The site posed a problem of mixed chemistry: a binder had to cover a patch of aliphatic, aromatic and methionine side chains while accommodating the acids and bases around its rim. The target was a polyhydroxyalkanoic acid system protein from the Bacteroidota/Chlorobiota group, possibly a single domain of it. All structures and changes in binding described here were computed, and none was checked by experiment.

Target sequence: MRIELTHDLEKEKGTACAEKIFKQLSDEYKDEFSDLEQETNGNIINFSFKIRGMHVKGNITVNNKNVVIDSKLPFAARMFQGMIETKIKENAEKMISECK

Starting minibinder: SKEDERALREYREALEKVLEYFKRMKARGEEIREAEVEEYLAVLLLPLIIIFAVIKNKEAIQEGKRALEELEREIRALM

In silico complex, binder last:
Amino acid sequence: MRIELTHDLEKEKGTACAEKIFKQLSDEYKDEFSDLEQETNGNIINFSFKIRGMHVKGNITVNNKNVVIDSKLPFAARMFQGMIETKIKENAEKMISECK
Amino acid sequence: SKEDERALREYREALEKVLEYFKRMKARGEEIREAEVEEYLAVLLLPLIIIFAVIKNKEAIQEGKRALEELEREIRALM
């Protein structure tokens, strides 16, 4: 699954914003995940976790004018990719504005 | 909220599609395999958490989880 979002932040501020958002969500919903890992290398946030034994991994790449979320999901998840993408895009501007 | 209700309704529709998939499998005389059931349940939990975490509605997450548990019971009754 690949999702592209636009933003108006500089790469460094955008990366910090993405880290903050990811940390807040993972803490708030920590009981729903296991084995949560996050590693930030420059402008790339690598993540992995498990839900009900399913391993999810991917990365968030923050550029000066966009954010790309790339995640490896099982084949069955394809029926939900559009729903996930739509909701993330609808809320992206609000989430980014909270970082300014 | 109205958007939260729509998201939960869409999720329930997805659950119904998965249940119908297994009902058709049963009706064709095909074996419903434990591994496939677990894969669909795990896959269905991911969008539930992600979507409702983005809109920050824990009550909707709990309602969706109850619906998923009901789906699991219905699928296992076909097995």

The 79-residue binder had three helices and laid the second against the target's I51, M54, F80 and I84. Each candidate was made from, and compared with, the best design so far, called the reference.

## Candidate 1

The replacements were K to R at position 56, in a loop, and K to E at position 65, in helix 3. The lysines had formed salt bridges with target E98 and E32, respectively. The calculation strongly disfavored the pair, which yielded no reliable binding pose and was dropped. An acid facing E32 may have been repelled, but the two effects were not separated.

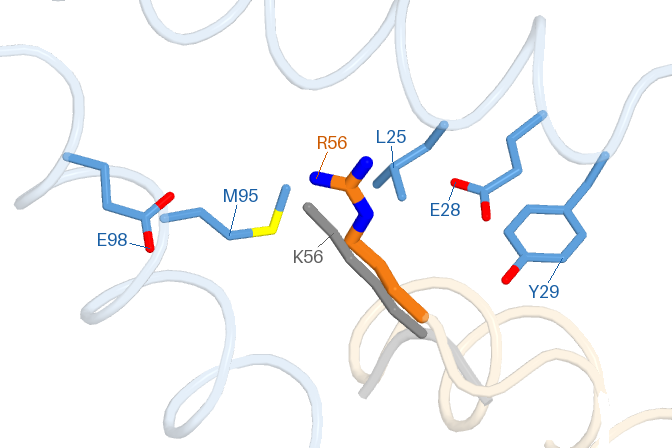
K to R at position 56 near target Y29, M95 and E98, with the old side chain gray, the new one orange and target residues blue. Here and below, any dashes link polar atoms that lie close in one sampled model; the description keeps to bonds found in a majority of the models.

## Candidate 2

N to E at position 57 altered a loop residue that only grazed target Y29. The modelled interface was essentially unchanged, and the reference stood. The glutamate found no lasting partner, suggesting that this position contributed little.

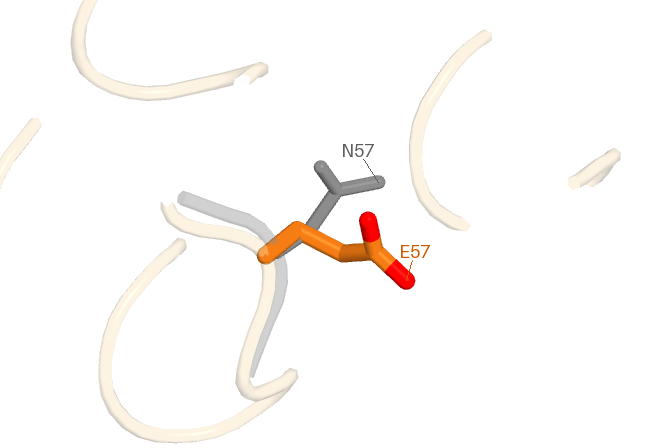
N to E at position 57, with no target residue near enough to draw.

## Candidate 3

In helix 2, L to Y at position 41 replaced a leucine resting against target R52. The modelled interface improved, and this became the reference. Tyrosine kept the packing and added a hydrogen bond to R52, a plausible source of the gain, although binder E72 lost its salt bridge to that arginine.

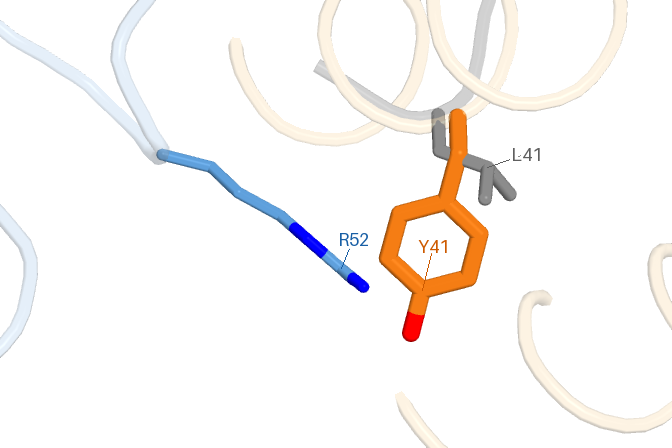
L to Y at position 41 beside target R52.

## Candidate 4

This candidate combined V to Y at position 43 with I to M at position 49, both in helix 2. The valine had touched target A76 and A77, and the isoleucine target E32 and I51. The modelled interface deteriorated sharply, leaving no dependable pose, and neither replacement was kept. Tyrosine may have been too large for the valine's space, though methionine could also have been responsible.

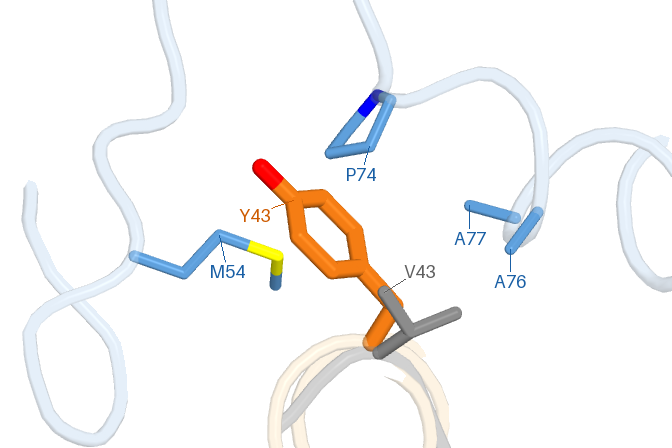
V to Y at position 43, laid onto the reference pose near target M54, P74, A76 and A77.

## Candidate 5

P to I at position 47 changed a helix 2 proline that lay against target F80 and I84. The calculation strongly favored it, making it the new reference. Isoleucine held both contacts and also reached target M83, while binder K17 met target F80 and binder E3 paired with target K94. Fuller coverage of the hydrophobic patch probably helped, as may restoring the backbone NH that proline lacks.

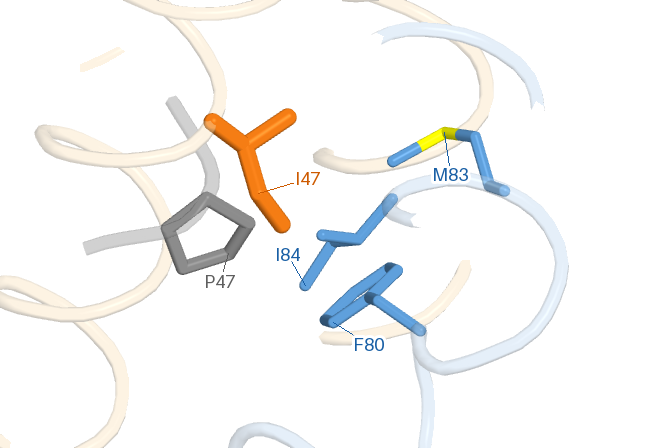
P to I at position 47 among target F80, M83 and I84.

## Candidate 6

The loop valine replaced by V to A at position 54 had touched target N91, K94 and M95. The calculation showed no clear preference, so the reference stayed. Alanine retained only N91, which binder A53 now also touched; the valine's extra reach apparently mattered little.

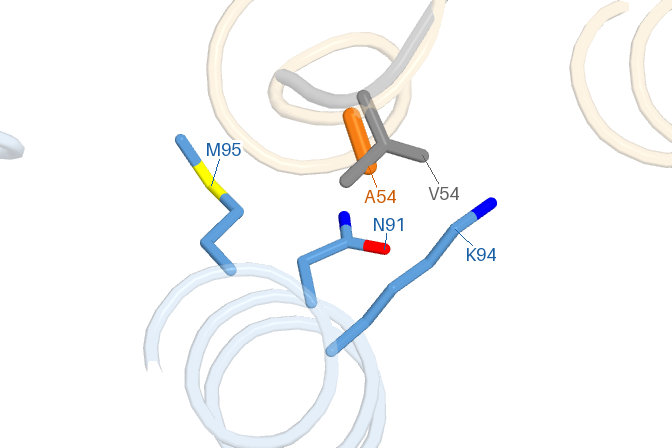
V to A at position 54 near target N91, K94 and M95.

## Candidate 7

Y to L at position 41 came with K to Y at position 65. The outgoing tyrosine had packed against and hydrogen-bonded to target R52, and the lysine had formed a salt bridge with target E32. The modelled interface improved, and both replacements entered the reference. Binder L41 kept only the packing, while Y65 both lay against E32 and hydrogen-bonded to it, and binder I49 gained contact with E32. Better coverage of that glutamate may explain the result, but neither replacement was tested alone in this background.

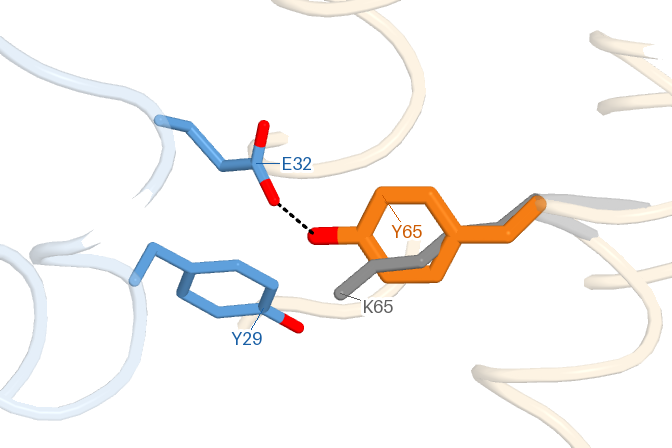
K to Y at position 65 beside target Y29 and E32.

## Candidate 8

A to V at position 42 enlarged a helix 2 residue sitting against target R52 and M54. The modelled interface held about level, and the replacement was not adopted. Valine additionally reached target I51, but binder V43 and L46 lost contact with M54, so gains and losses may have cancelled.

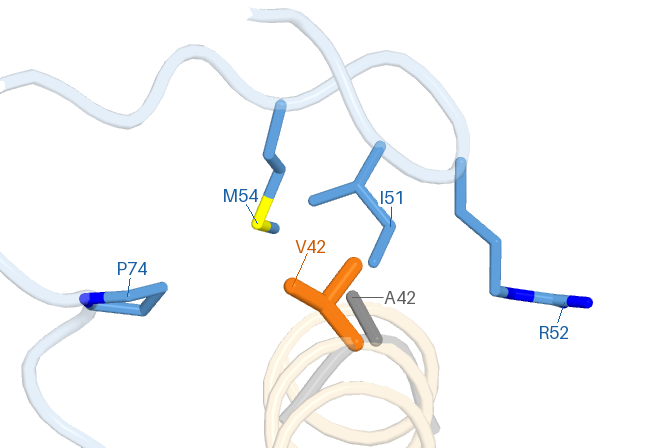
A to V at position 42 near target I51, R52, M54 and P74.

## Candidate 9

At the end of helix 2, I to L at position 50 replaced a residue that touched target K87 and I88 and made a backbone hydrogen bond with target N91. The calculation disfavored it, and isoleucine stayed. Leucine kept I88 and the hydrogen bond but traded K87 for target I84, while binder E3 and R6 lost their salt bridges to target K94 and E90. The different branching may have shifted how the binder sat.

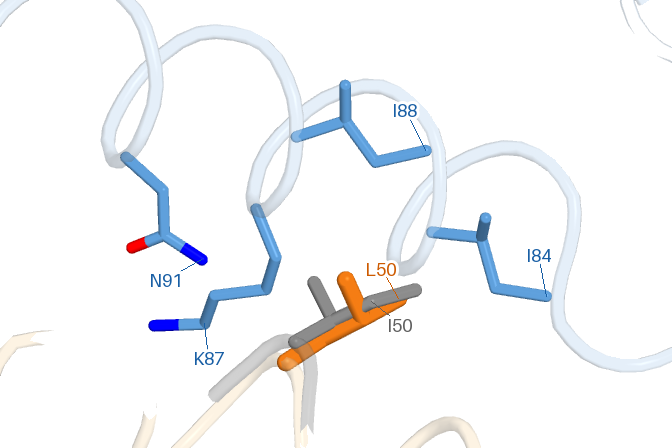
I to L at position 50 among target I84, K87, I88 and N91.

## Candidate 10

In helix 1, E to F at position 10 removed a glutamate that lay along target K87 and formed a salt bridge with it. The modelled interface deteriorated, and the reference was retained. Phenylalanine touched target M83 and K87 but could not pair with the charge, and binder R6 lost its bridge to target E90. The added packing apparently did not repay those losses.

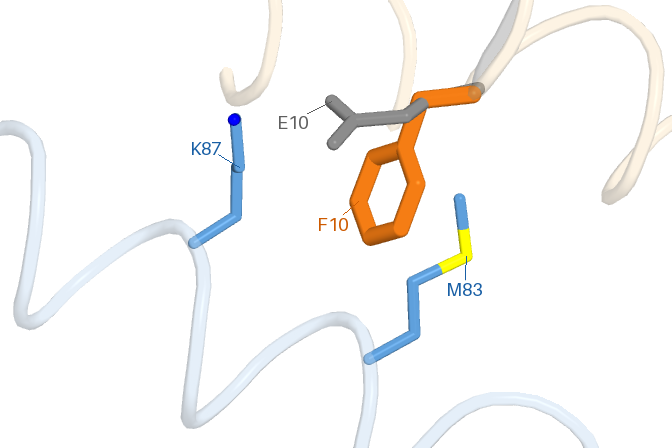
E to F at position 10 beside target M83 and K87.

## Candidate 11

E to Q at position 3, in helix 1, accompanied L to F at position 45, in helix 2. The glutamate had paired with target K94, and the leucine had touched target E32 and I51. Disfavored by the calculation, the pair was discarded. Glutamine scarcely reached K94; phenylalanine added target R52, but binder L46 lost target I51. Either the missing charge or the larger ring could have been the cause.

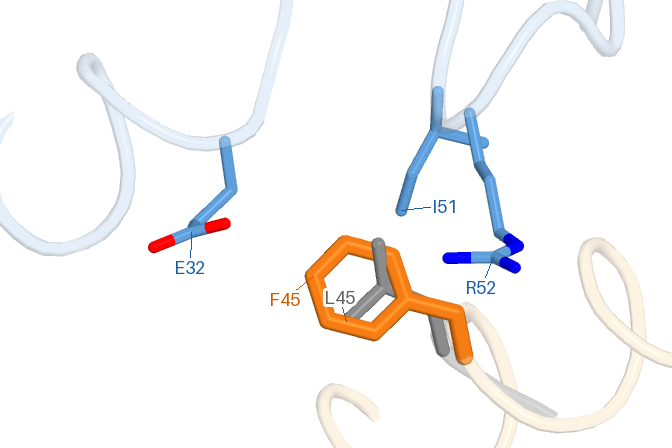
L to F at position 45 near target E32, I51 and R52.

## Candidate 12

E to Q at position 39 neutralized a helix 2 glutamate that touched target P74 and A76 and hydrogen-bonded to the backbone of target F75 and A76. The calculation was largely indifferent, and the reference remained. Glutamine merely brushed A76, and the contacts did not explain why that loss cost so little.

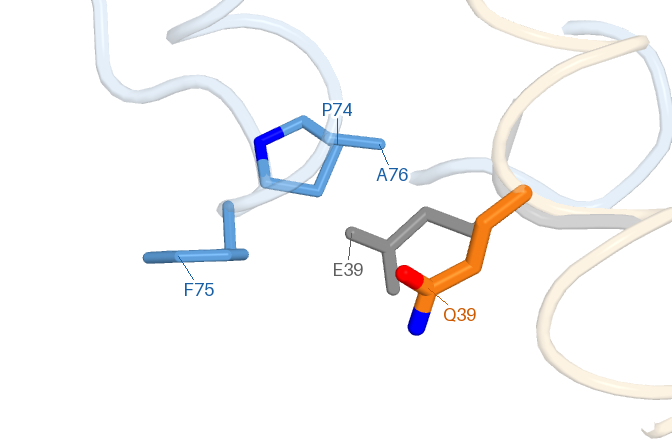
E to Q at position 39 near target P74, F75 and A76.

## Candidate 13

I to M at position 51 was paired with E to D at position 72. The isoleucine, in helix 2, had touched target M83 and K87 and made a backbone hydrogen bond with target N91; the glutamate, in helix 3, had paired with target R52. The modelled interface deteriorated, so neither was kept. Aspartate preserved the salt bridge, whereas methionine retained only K87. That cast suspicion on position 51 without isolating it.

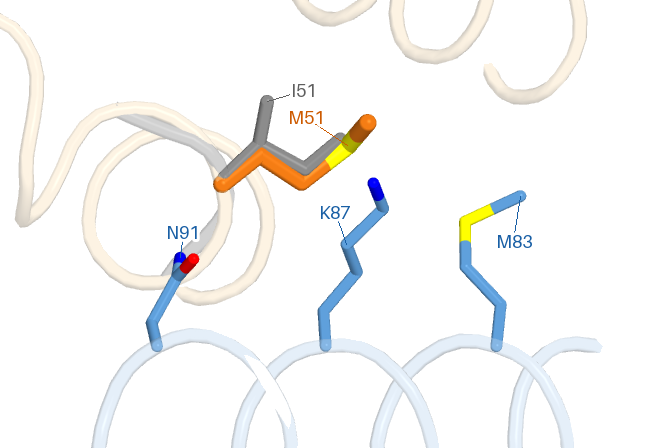
I to M at position 51 near target M83, K87 and N91.

## Candidate 14

V to P at position 54 returned to the loop valine touching target N91, K94 and M95. The modelled interface neither improved nor deteriorated appreciably, and valine stayed. Like alanine, proline kept only N91, again suggesting that the other two contacts were dispensable.

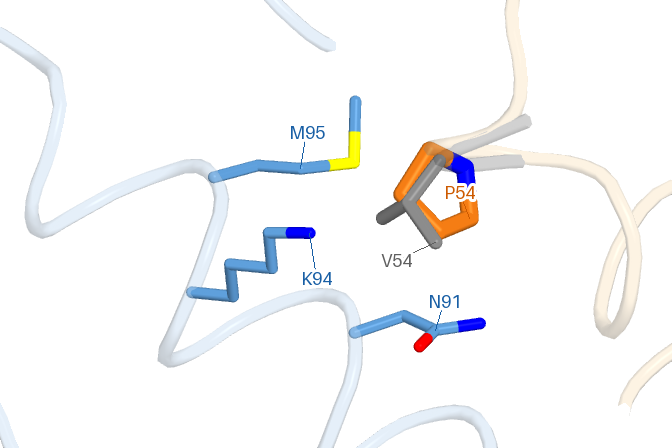
V to P at position 54 near target N91, K94 and M95.

## Candidate 15

L to Y at position 45 was made alone, replacing the leucine against target E32 and I51. The calculation disfavored it, leaving the reference in place. Tyrosine added a hydrogen bond to E32 and contact with target R52, but binder I51 lost its backbone hydrogen bond with target N91, and binder A53 lost target L25. As with phenylalanine, a bulky ring here may have unsettled contacts elsewhere.

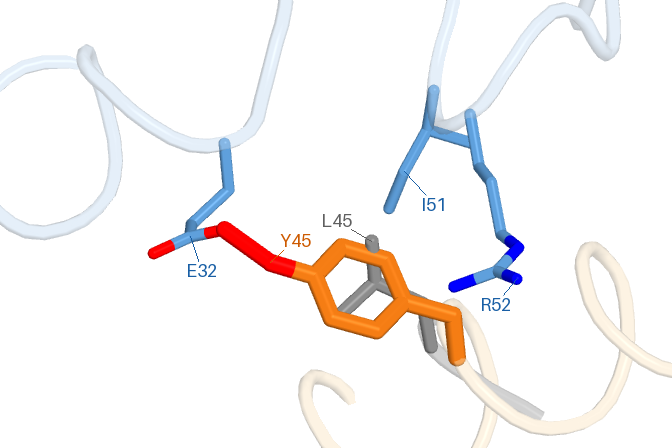
L to Y at position 45 near target E32, I51 and R52.

## Candidate 16

The replacements were L to A at position 44 and L to R at position 46, both in helix 2. The first leucine had rested on target F80, the second on target I51 and M54. The modelled interface deteriorated severely, no trustworthy pose emerged, and both were rejected. Losing cover over F80 and pushing a charge into a nonpolar patch were both plausible causes.

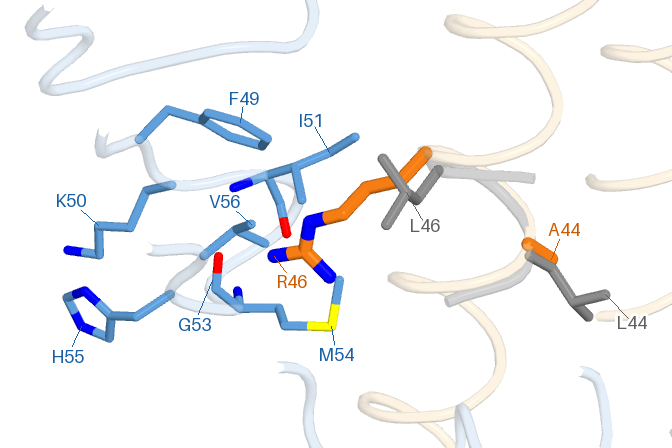
L to A at position 44 and L to R at position 46, laid onto the reference pose near target F49, I51 and M54.

## The final design

Candidate 7 was the best overall. It differed from the start by P to I at position 47 and K to Y at position 65, position 41 having returned to leucine. The calculation strongly favored it over the start and gave it a confident interface.

Final sequence: SKEDERALREYREALEKVLEYFKRMKARGEEIREAEVEEYLAVLLLILIIIFAVIKNKEAIQEGYRALEELEREIRALM

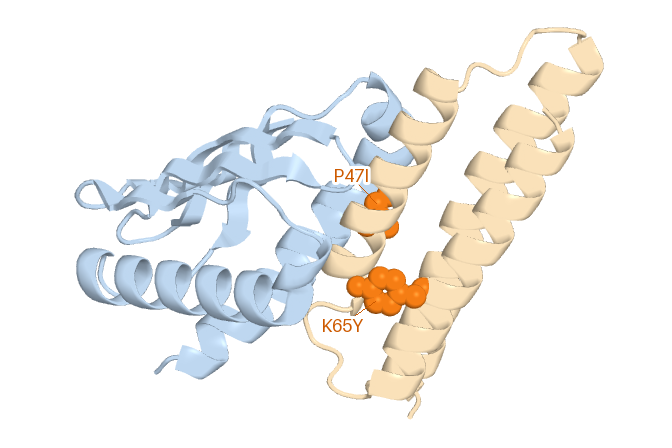
The final complex, with the target pale blue, the binder pale orange and side chains differing from the start as orange spheres.

The predictions favored an aliphatic face on helix 2, with binder V43, L44, L46, I47, I50 and I51 covering target I51, M54, F80, M83, I84 and I88. Isoleucine at binder position 47 gave the clearest single gain, and shape mattered at position 50, where even leucine was disfavored. At the rim, the predictions favored an acid at binder position 10 facing target K87. Tyrosine suited position 41 beside target R52, while the best design combined leucine there with tyrosine at position 65 against target E32. Binder positions 39, 42, 54 and 57 tolerated the replacements tried.

The predictions argued against aromatic rings at binder positions 10 and 45, even when they added contacts. On the weaker evidence of paired replacements, they also argued against bulk at position 43, a small residue at 44, a charge at 46, methionine at 49 or 51, and an acid at 65 facing target E32.